# Antibody Fv design against the BH2962 protein

The target was the BH2962 protein of Halalkalibacterium halodurans.

Target sequence: MRQLEIIQRWIDENQLVVISLLEDDRKVIGRILHYDSKNRACLVYDDDGKSVHHLALTEIQSIKRTDGMKKGG

Starting Fv, numbered sequentially along each chain: VH: QVQLVQSGAEVKKPGASVKVSCKASGFTLLTNLIHWVRQAPGQRLEWMGWIFAGNDMTIYDAKFQGRVTITRDTSASTAYMELSSLRSEDTAVYYCARYERPLNSFAVWGQGTLVTVSS VL: DIVMTQSPDSLAVSLGERATINCKSSQSVYSRATGRDALAWYQQKPGQPPKLLIYWASNRFSGVPDRFSGSGSGTDFTLTISSLQAEDVAVYYCKQNSSGNTFGGGTKVEIK

A model of the two together, with the target as the first chain:
């Protein structure tokens, strides 16, 4: 419950985040556009890759804010 | 049934602007990405940009940056693409398409809108 | 920018024979975020919008006949029509969305 509330706040704020995937050292720097509760998955815009991903929560190791990190897009 | 229905064909003069509408039915626009793609006669498809209707976020291809504006009206379930400073090279069929999350592709397309730019 | 190059530009194949269309990207279209190749194939007939055939390089979209298959990885991809039918006369496009969105130049398939 608290994790989803934090994710929803980041969605509402269009917060730039770093998403660490379960595979070692794999990261997406981007924005969570939507949380799909039915599929327990995030729709994520990858700012660096200029692509959209549909990532299951089971594939995600962690999500961190990047308030001081600036990326285009 | 899920569909995208676009506004009708347009004829424009060089230097004018055009605004094409794309009305969604059978699904909630608010939680979806709408892309815009054009095709000049005999040419390949050319991606222009997208909007996420939920937060009004837009991304444009560099070649259209500064001339294209993609918007939406969620109460009308409609997305719009406006292209300004039209040139004859902008003569094309303009499509809207819905991004399909698990498919990572475009399965739902509008019927296309022919925009002809001629003096 | 990722450049998508299709070959051949046009292809004439007898009814019932195999058609093979190639698509090459200037960079890998493998998505590290999803572990799959961000490559799709579309069919387009005159006066119609494109129709999705294949997504994630090799997955057939719902309602697409078994004779259509996609293969390849990284930078080299193939669309195969195992037994060409009259209704398969069209232009075929690959598209990457690993970085932005880029369509290939198209391959026109005709009956010989």

Every structure here was predicted and every binding outcome inferred from those predictions; nothing was measured.

## The heavy-chain loops and their light-chain neighbours

The first mutant carried heavy I59→W + heavy N104→Y + light S99→N, and the predicted outcome was a large decline in binding. In the starting baseline, heavy I59 lay against target Y45, heavy N104 grazed target V52, and light S99 hydrogen-bonded to the backbone of target G49. The mutant could not be placed reliably on the target. All three side chains grew, so crowding was plausible, but no single mutation could be blamed.

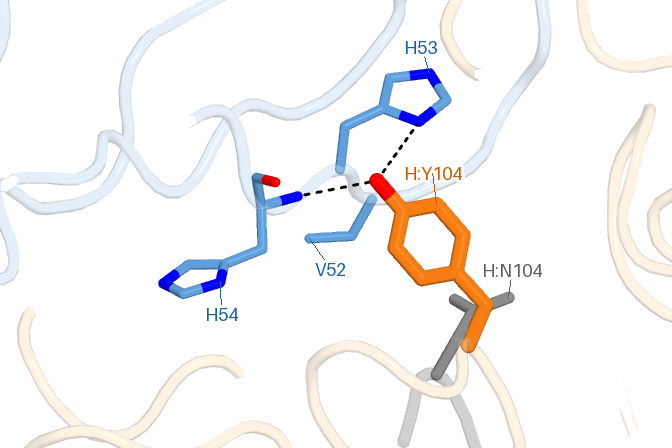
Heavy N104→Y beside target V52, H53 and H54, with the old side chain gray, the new one orange and target residues blue. These views use one predicted model apiece and draw its polar contacts as dashes; the text goes by what most predictions agree on, which may be fewer bonds.

With heavy M57→S + heavy R101→T, the binder was predicted to grip the target far less well. Heavy M57 had rested on target R31 and Y45, and heavy R101 on target L43 and H54. No dependable pose emerged, perhaps because serine and threonine were too short to reach the surfaces those long side chains had covered.

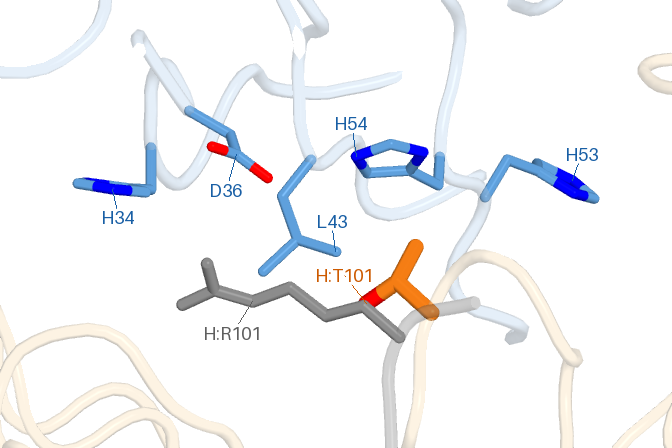
Heavy R101→T among target H34, L43 and H54.

Relative to the baseline, light Y30→F was expected to bind about the same. Either ring only brushed target R26, which suggested that the tyrosine hydroxyl added little there. The mutation was not kept.

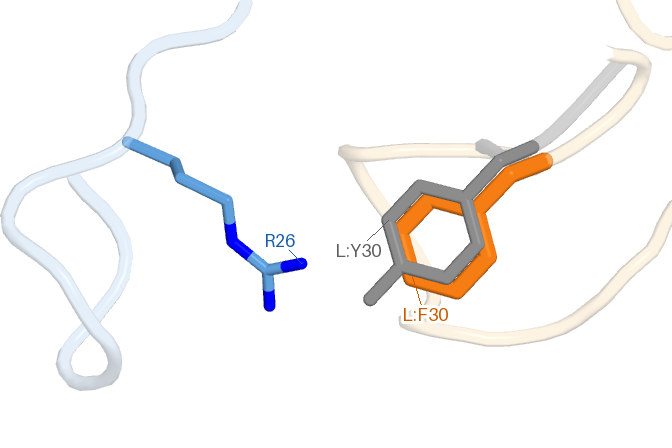
Light Y30→F next to target R26.

Heavy L33→W + heavy W50→Y + heavy Y99→V sharply reduced predicted binding. All three original residues had pressed against target V52, with heavy W50 also meeting target Y45 and heavy Y99 hydrogen-bonding to the target V52 backbone. The mutant's placement was uncertain. Enlarging one side chain while shrinking two probably spoiled their shared fit around that valine.

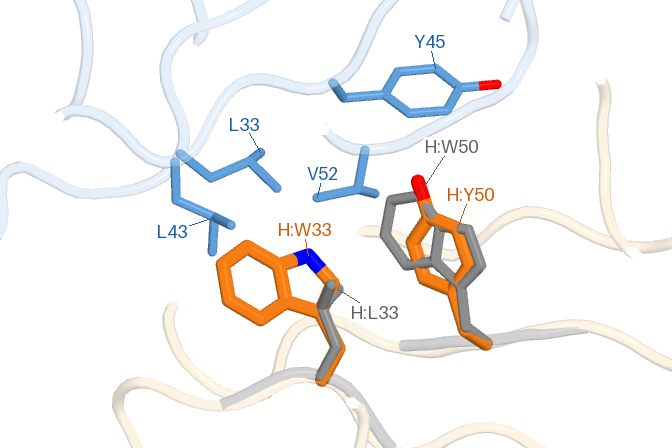
Heavy L33→W + heavy W50→Y laid onto the baseline pose, with target L33, L43, Y45 and V52.

## Around the target strands from L43 to L55

The next mutant combined heavy Y99→E + light T34→Y + light S99→T, and the computed result was a decline. Heavy Y99 had supplied packing and a backbone hydrogen bond at target V52, light T34 had skimmed target H53 and L55, and light S99 had bonded to the target G49 backbone. The new contacts could not be established, though a charged glutamate beside a nonpolar valine was one likely cost.

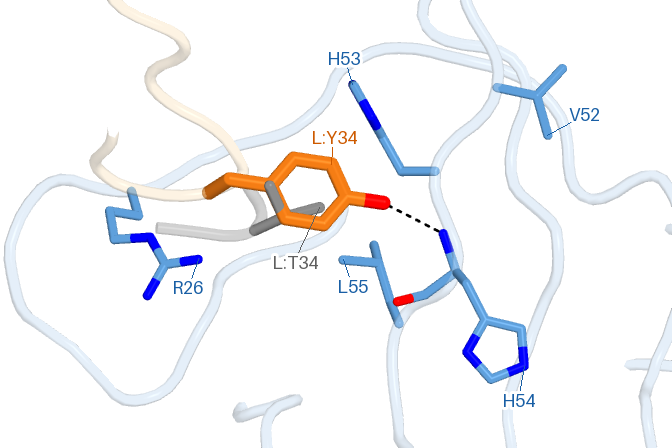
Light T34→Y near target R26, H53, H54 and L55.

With heavy F52→L + heavy R101→Y, the modelled grip weakened. Heavy F52 had covered target L33, H34 and L43, while heavy R101 lay along target L43 and H54. The mutant gave no trustworthy pose. Leucine offered less surface than phenylalanine and tyrosine less flexibility than arginine, so either could have disturbed this patch.

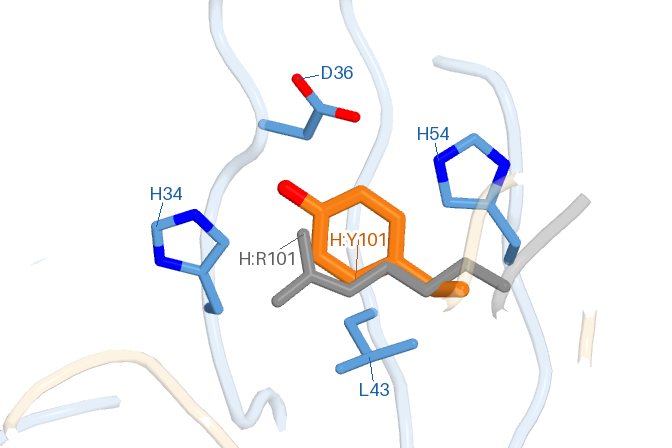
Heavy R101→Y with target H34, D36, L43 and H54.

Compared with the baseline, heavy I59→A + heavy Y99→F + light S99→H was predicted to bind worse. The original residues had provided packing against target Y45 and hydrogen bonds to the backbones of target V52 and G49, respectively. Trimming the isoleucine and removing both hydroxyls may have cost these interactions, but the mutant's pose was too doubtful to tell.

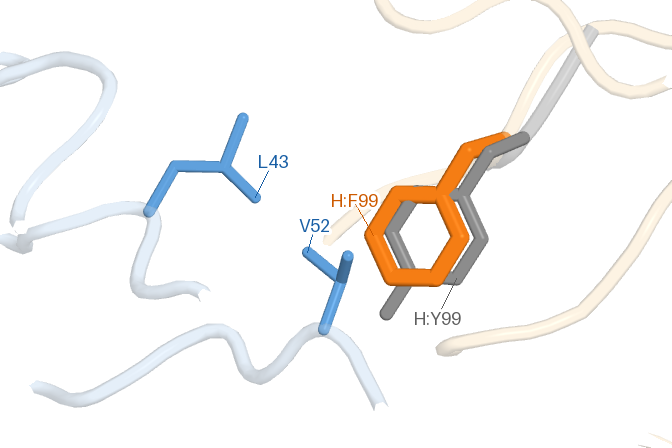
Heavy Y99→F beside target L43 and V52.

In this binder, heavy M57→A + light S99→R greatly reduced expected binding. Alanine was unlikely to span target R31 and Y45 as methionine had, and arginine was a bulky substitute for the serine bonded to the target G49 backbone. No reliable complex was available to confirm either idea. Both mutants that shortened heavy M57 fared much worse, although each carried a second mutation.

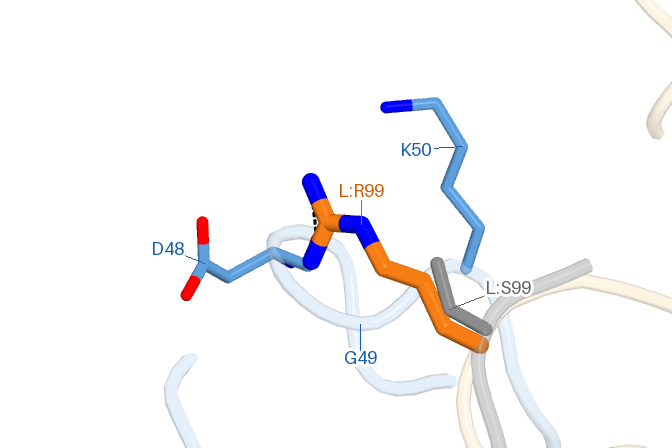
Light S99→R near target D48, G49 and K50.

Heavy L33→Y was then made alone, and the predicted outcome was a steep decline. The leucine had sat against target V52, whereas the tyrosine mutant had no well-defined placement. The site seemed to lack room for a long, rigid ring with a polar tip. The starting design remained the baseline.

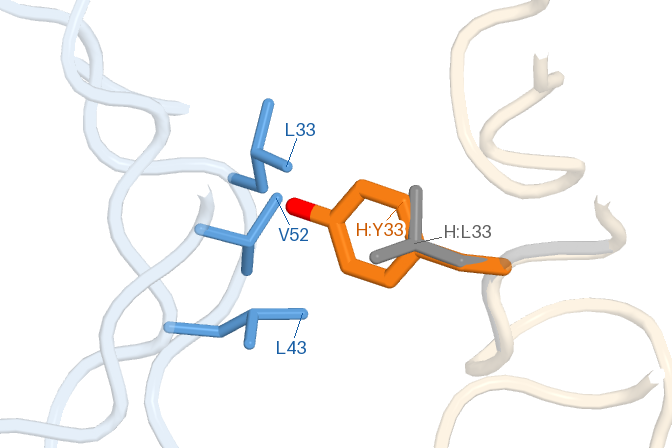
Heavy L33→Y laid onto the baseline pose, with target L33, L43 and V52.

## CDR-L1 and CDR-H1

With heavy T31→I + light T34→M, the binder was predicted to grip the target better. Heavy I31 leaned on target H34, as the threonine had. Light M34 settled against target H53 and H54, where threonine had only grazed target H53 and L55. Methionine's flexible reach toward the histidines offered a plausible explanation, but neither mutation was tested alone. Both entered the baseline.

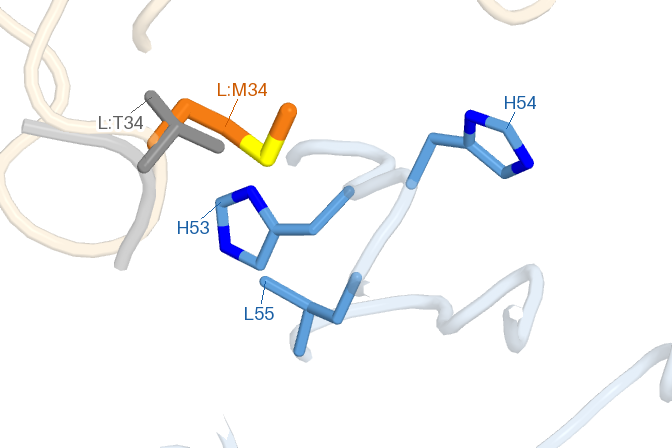
Light T34→M alongside target H53, H54 and L55.

Relative to that new baseline, light G35→R was expected to bind far better. Glycine had made no lasting contact, whereas arginine formed salt bridges with target E23 and D24 and lay against target R26. Nearby, light A33 gained a backbone hydrogen bond to target R26, while light R32 lost both its packing and its close like-charge approach to that residue. Pairing with two acids apparently outweighed the new arginine's own proximity to the positive target R26. The mutation was carried forward.

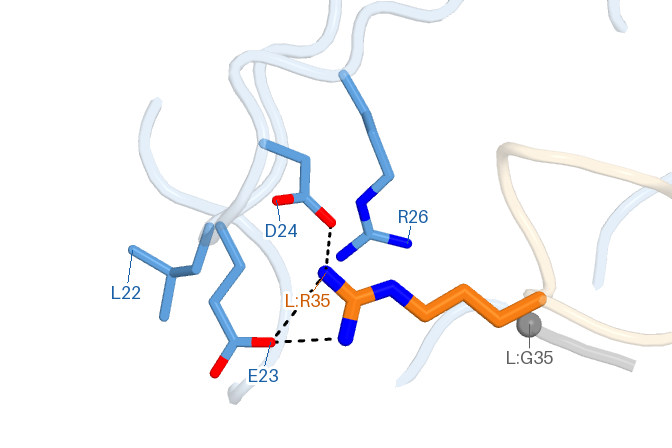
Light G35→R with target L22, E23, D24 and R26.

Heavy R101→L + light M34→H cut predicted binding severely. Heavy R101 and light M34 had both been seen against target H54, with the methionine also covering target H53. The mutant could not be positioned with confidence. Replacing two long, flexible side chains with a shorter branched one and a polar ring may have loosened that region, though their separate effects were unknown.

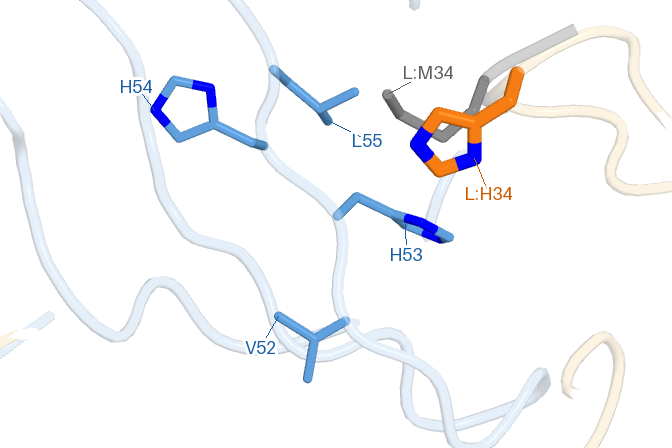
Light M34→H near target V52, H53, H54 and L55.

Another mutant introduced heavy L33→I + light A33→V + light N97→S, and the computed outcome was an improvement. Heavy I33 kept the leucine's contacts, by then target L43 and V52, and added target L33. Light V33 retained the backbone hydrogen bond to target R26 and the packing against target H53, and also reached target V28. Light residue 97 only brushed target S51 before and after.

Elsewhere, heavy N55 gained a hydrogen bond to the target I11 backbone, and heavy F52 lost contact with target L43. Fuller nonpolar packing probably helped, although the credit could not be divided. All three mutations joined the baseline.

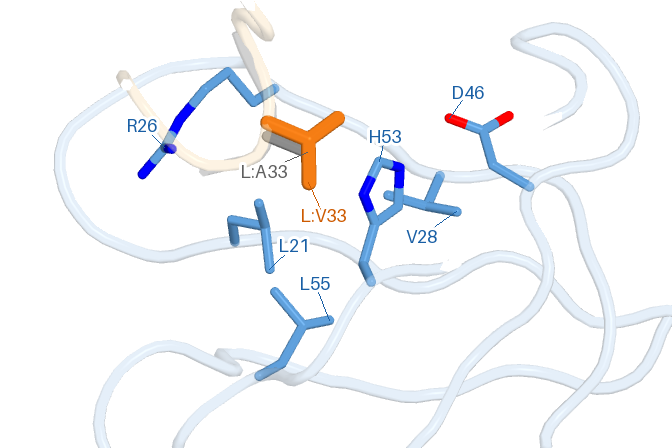
Light A33→V among target R26, V28, H53 and L55.

## The heavy chain at target L33 and V52

With heavy F52→V, the modelled hold on the target was weaker. Valine still met target L33, as phenylalanine had, but heavy I33 lost its contact with target L33 and heavy W50 lost its contact with target V52. The larger ring therefore seemed to support its neighbours' packing.

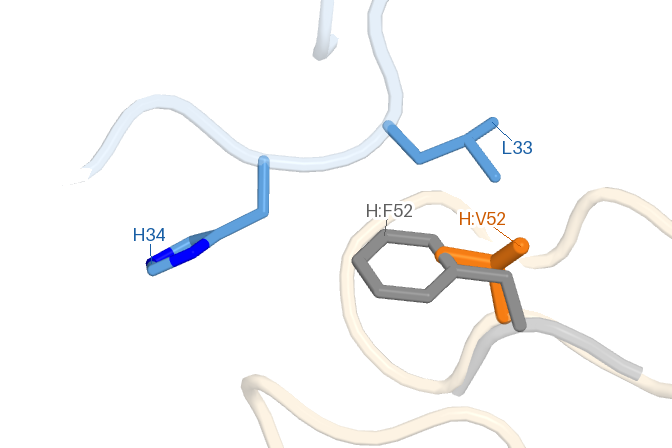
Heavy F52→V beside target L33 and H34.

Against the baseline, heavy W50→N + heavy Y99→F + light S31→H was predicted to bind far worse. Heavy W50 had spanned target L33, Y45 and V52, heavy Y99 had rested on target V52, and light S31 had scarcely reached target H53. The new contacts were unresolved. Losing the broad tryptophan ring was a likely cause, but it was not isolated.

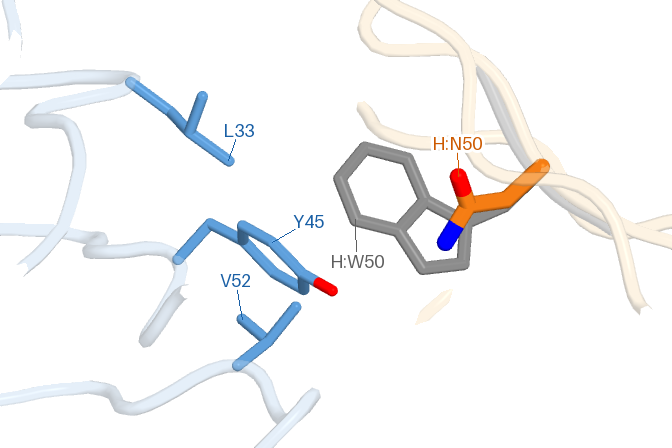
Heavy W50→N laid onto the baseline pose, with target L33, Y45 and V52.

In this binder, heavy I33→H strongly reduced computed binding. Isoleucine had nestled among target L33, L43 and V52, and the histidine mutant yielded no convincing pose. As with tyrosine earlier, a ring bearing polar atoms appeared ill suited to these three aliphatic side chains.

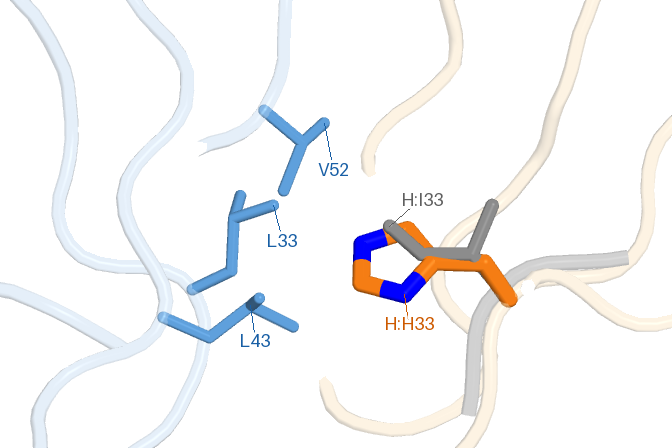
Heavy I33→H among target L33, L43 and V52.

## The interface as a whole

The best design carried heavy T31→I + heavy L33→I + light A33→V + light T34→M + light G35→R + light N97→S. Its interface was modelled with confidence, and it was predicted to bind far better than the starting Fv.

Final sequence: VH: QVQLVQSGAEVKKPGASVKVSCKASGFTLLINIIHWVRQAPGQRLEWMGWIFAGNDMTIYDAKFQGRVTITRDTSASTAYMELSSLRSEDTAVYYCARYERPLNSFAVWGQGTLVTVSS VL: DIVMTQSPDSLAVSLGERATINCKSSQSVYSRVMRRDALAWYQQKPGQPPKLLIYWASNRFSGVPDRFSGSGSGTDFTLTISSLQAEDVAVYYCKQSSSGNTFGGGTKVEIK

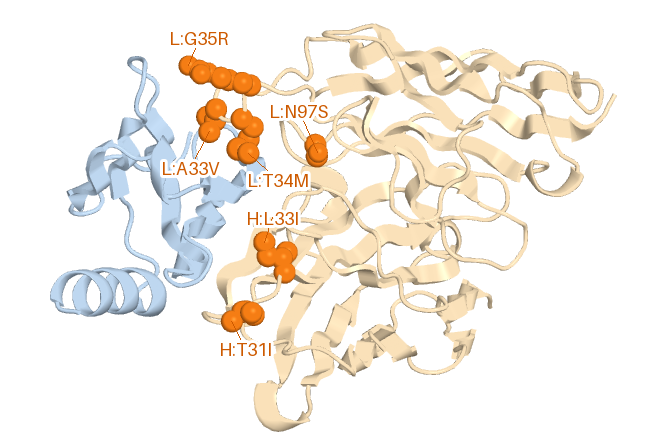
The final complex, with the target pale blue, the binder pale orange and the side chains that differ from the start as orange spheres.

The predictions most clearly favored arginine at light 35, within reach of target E23 and D24, the only gain traced to a single mutation. Beside it they favored nonpolar side chains: valine at light 33 against target V28 and H53, and methionine at light 34 against target H53 and H54. Those two, like isoleucine at heavy 31 against target H34, were supported only in combinations.

At target L33, L43, Y45 and V52, the predictions favored a branched aliphatic residue at heavy 33 and phenylalanine over valine at heavy 52. The best design also retained aromatic heavy W50 and Y99, nonpolar heavy M57 and I59 against target Y45, and the long heavy R101 across target H34, L43 and H54. Hydrogen bonds completed the modelled interface, from heavy R101 to target H34, heavy N55 to the target I11 backbone, the light R32 and V33 backbones to target R26, and the light G100 backbone to that of target K50.

The predictions argued most directly against rings at heavy 33 and against shrinking heavy F52. Every mutant that altered heavy W50, M57, I59, Y99 or R101, or light S99, also lost predicted binding, but always alongside other mutations, so the case for preserving each was less certain.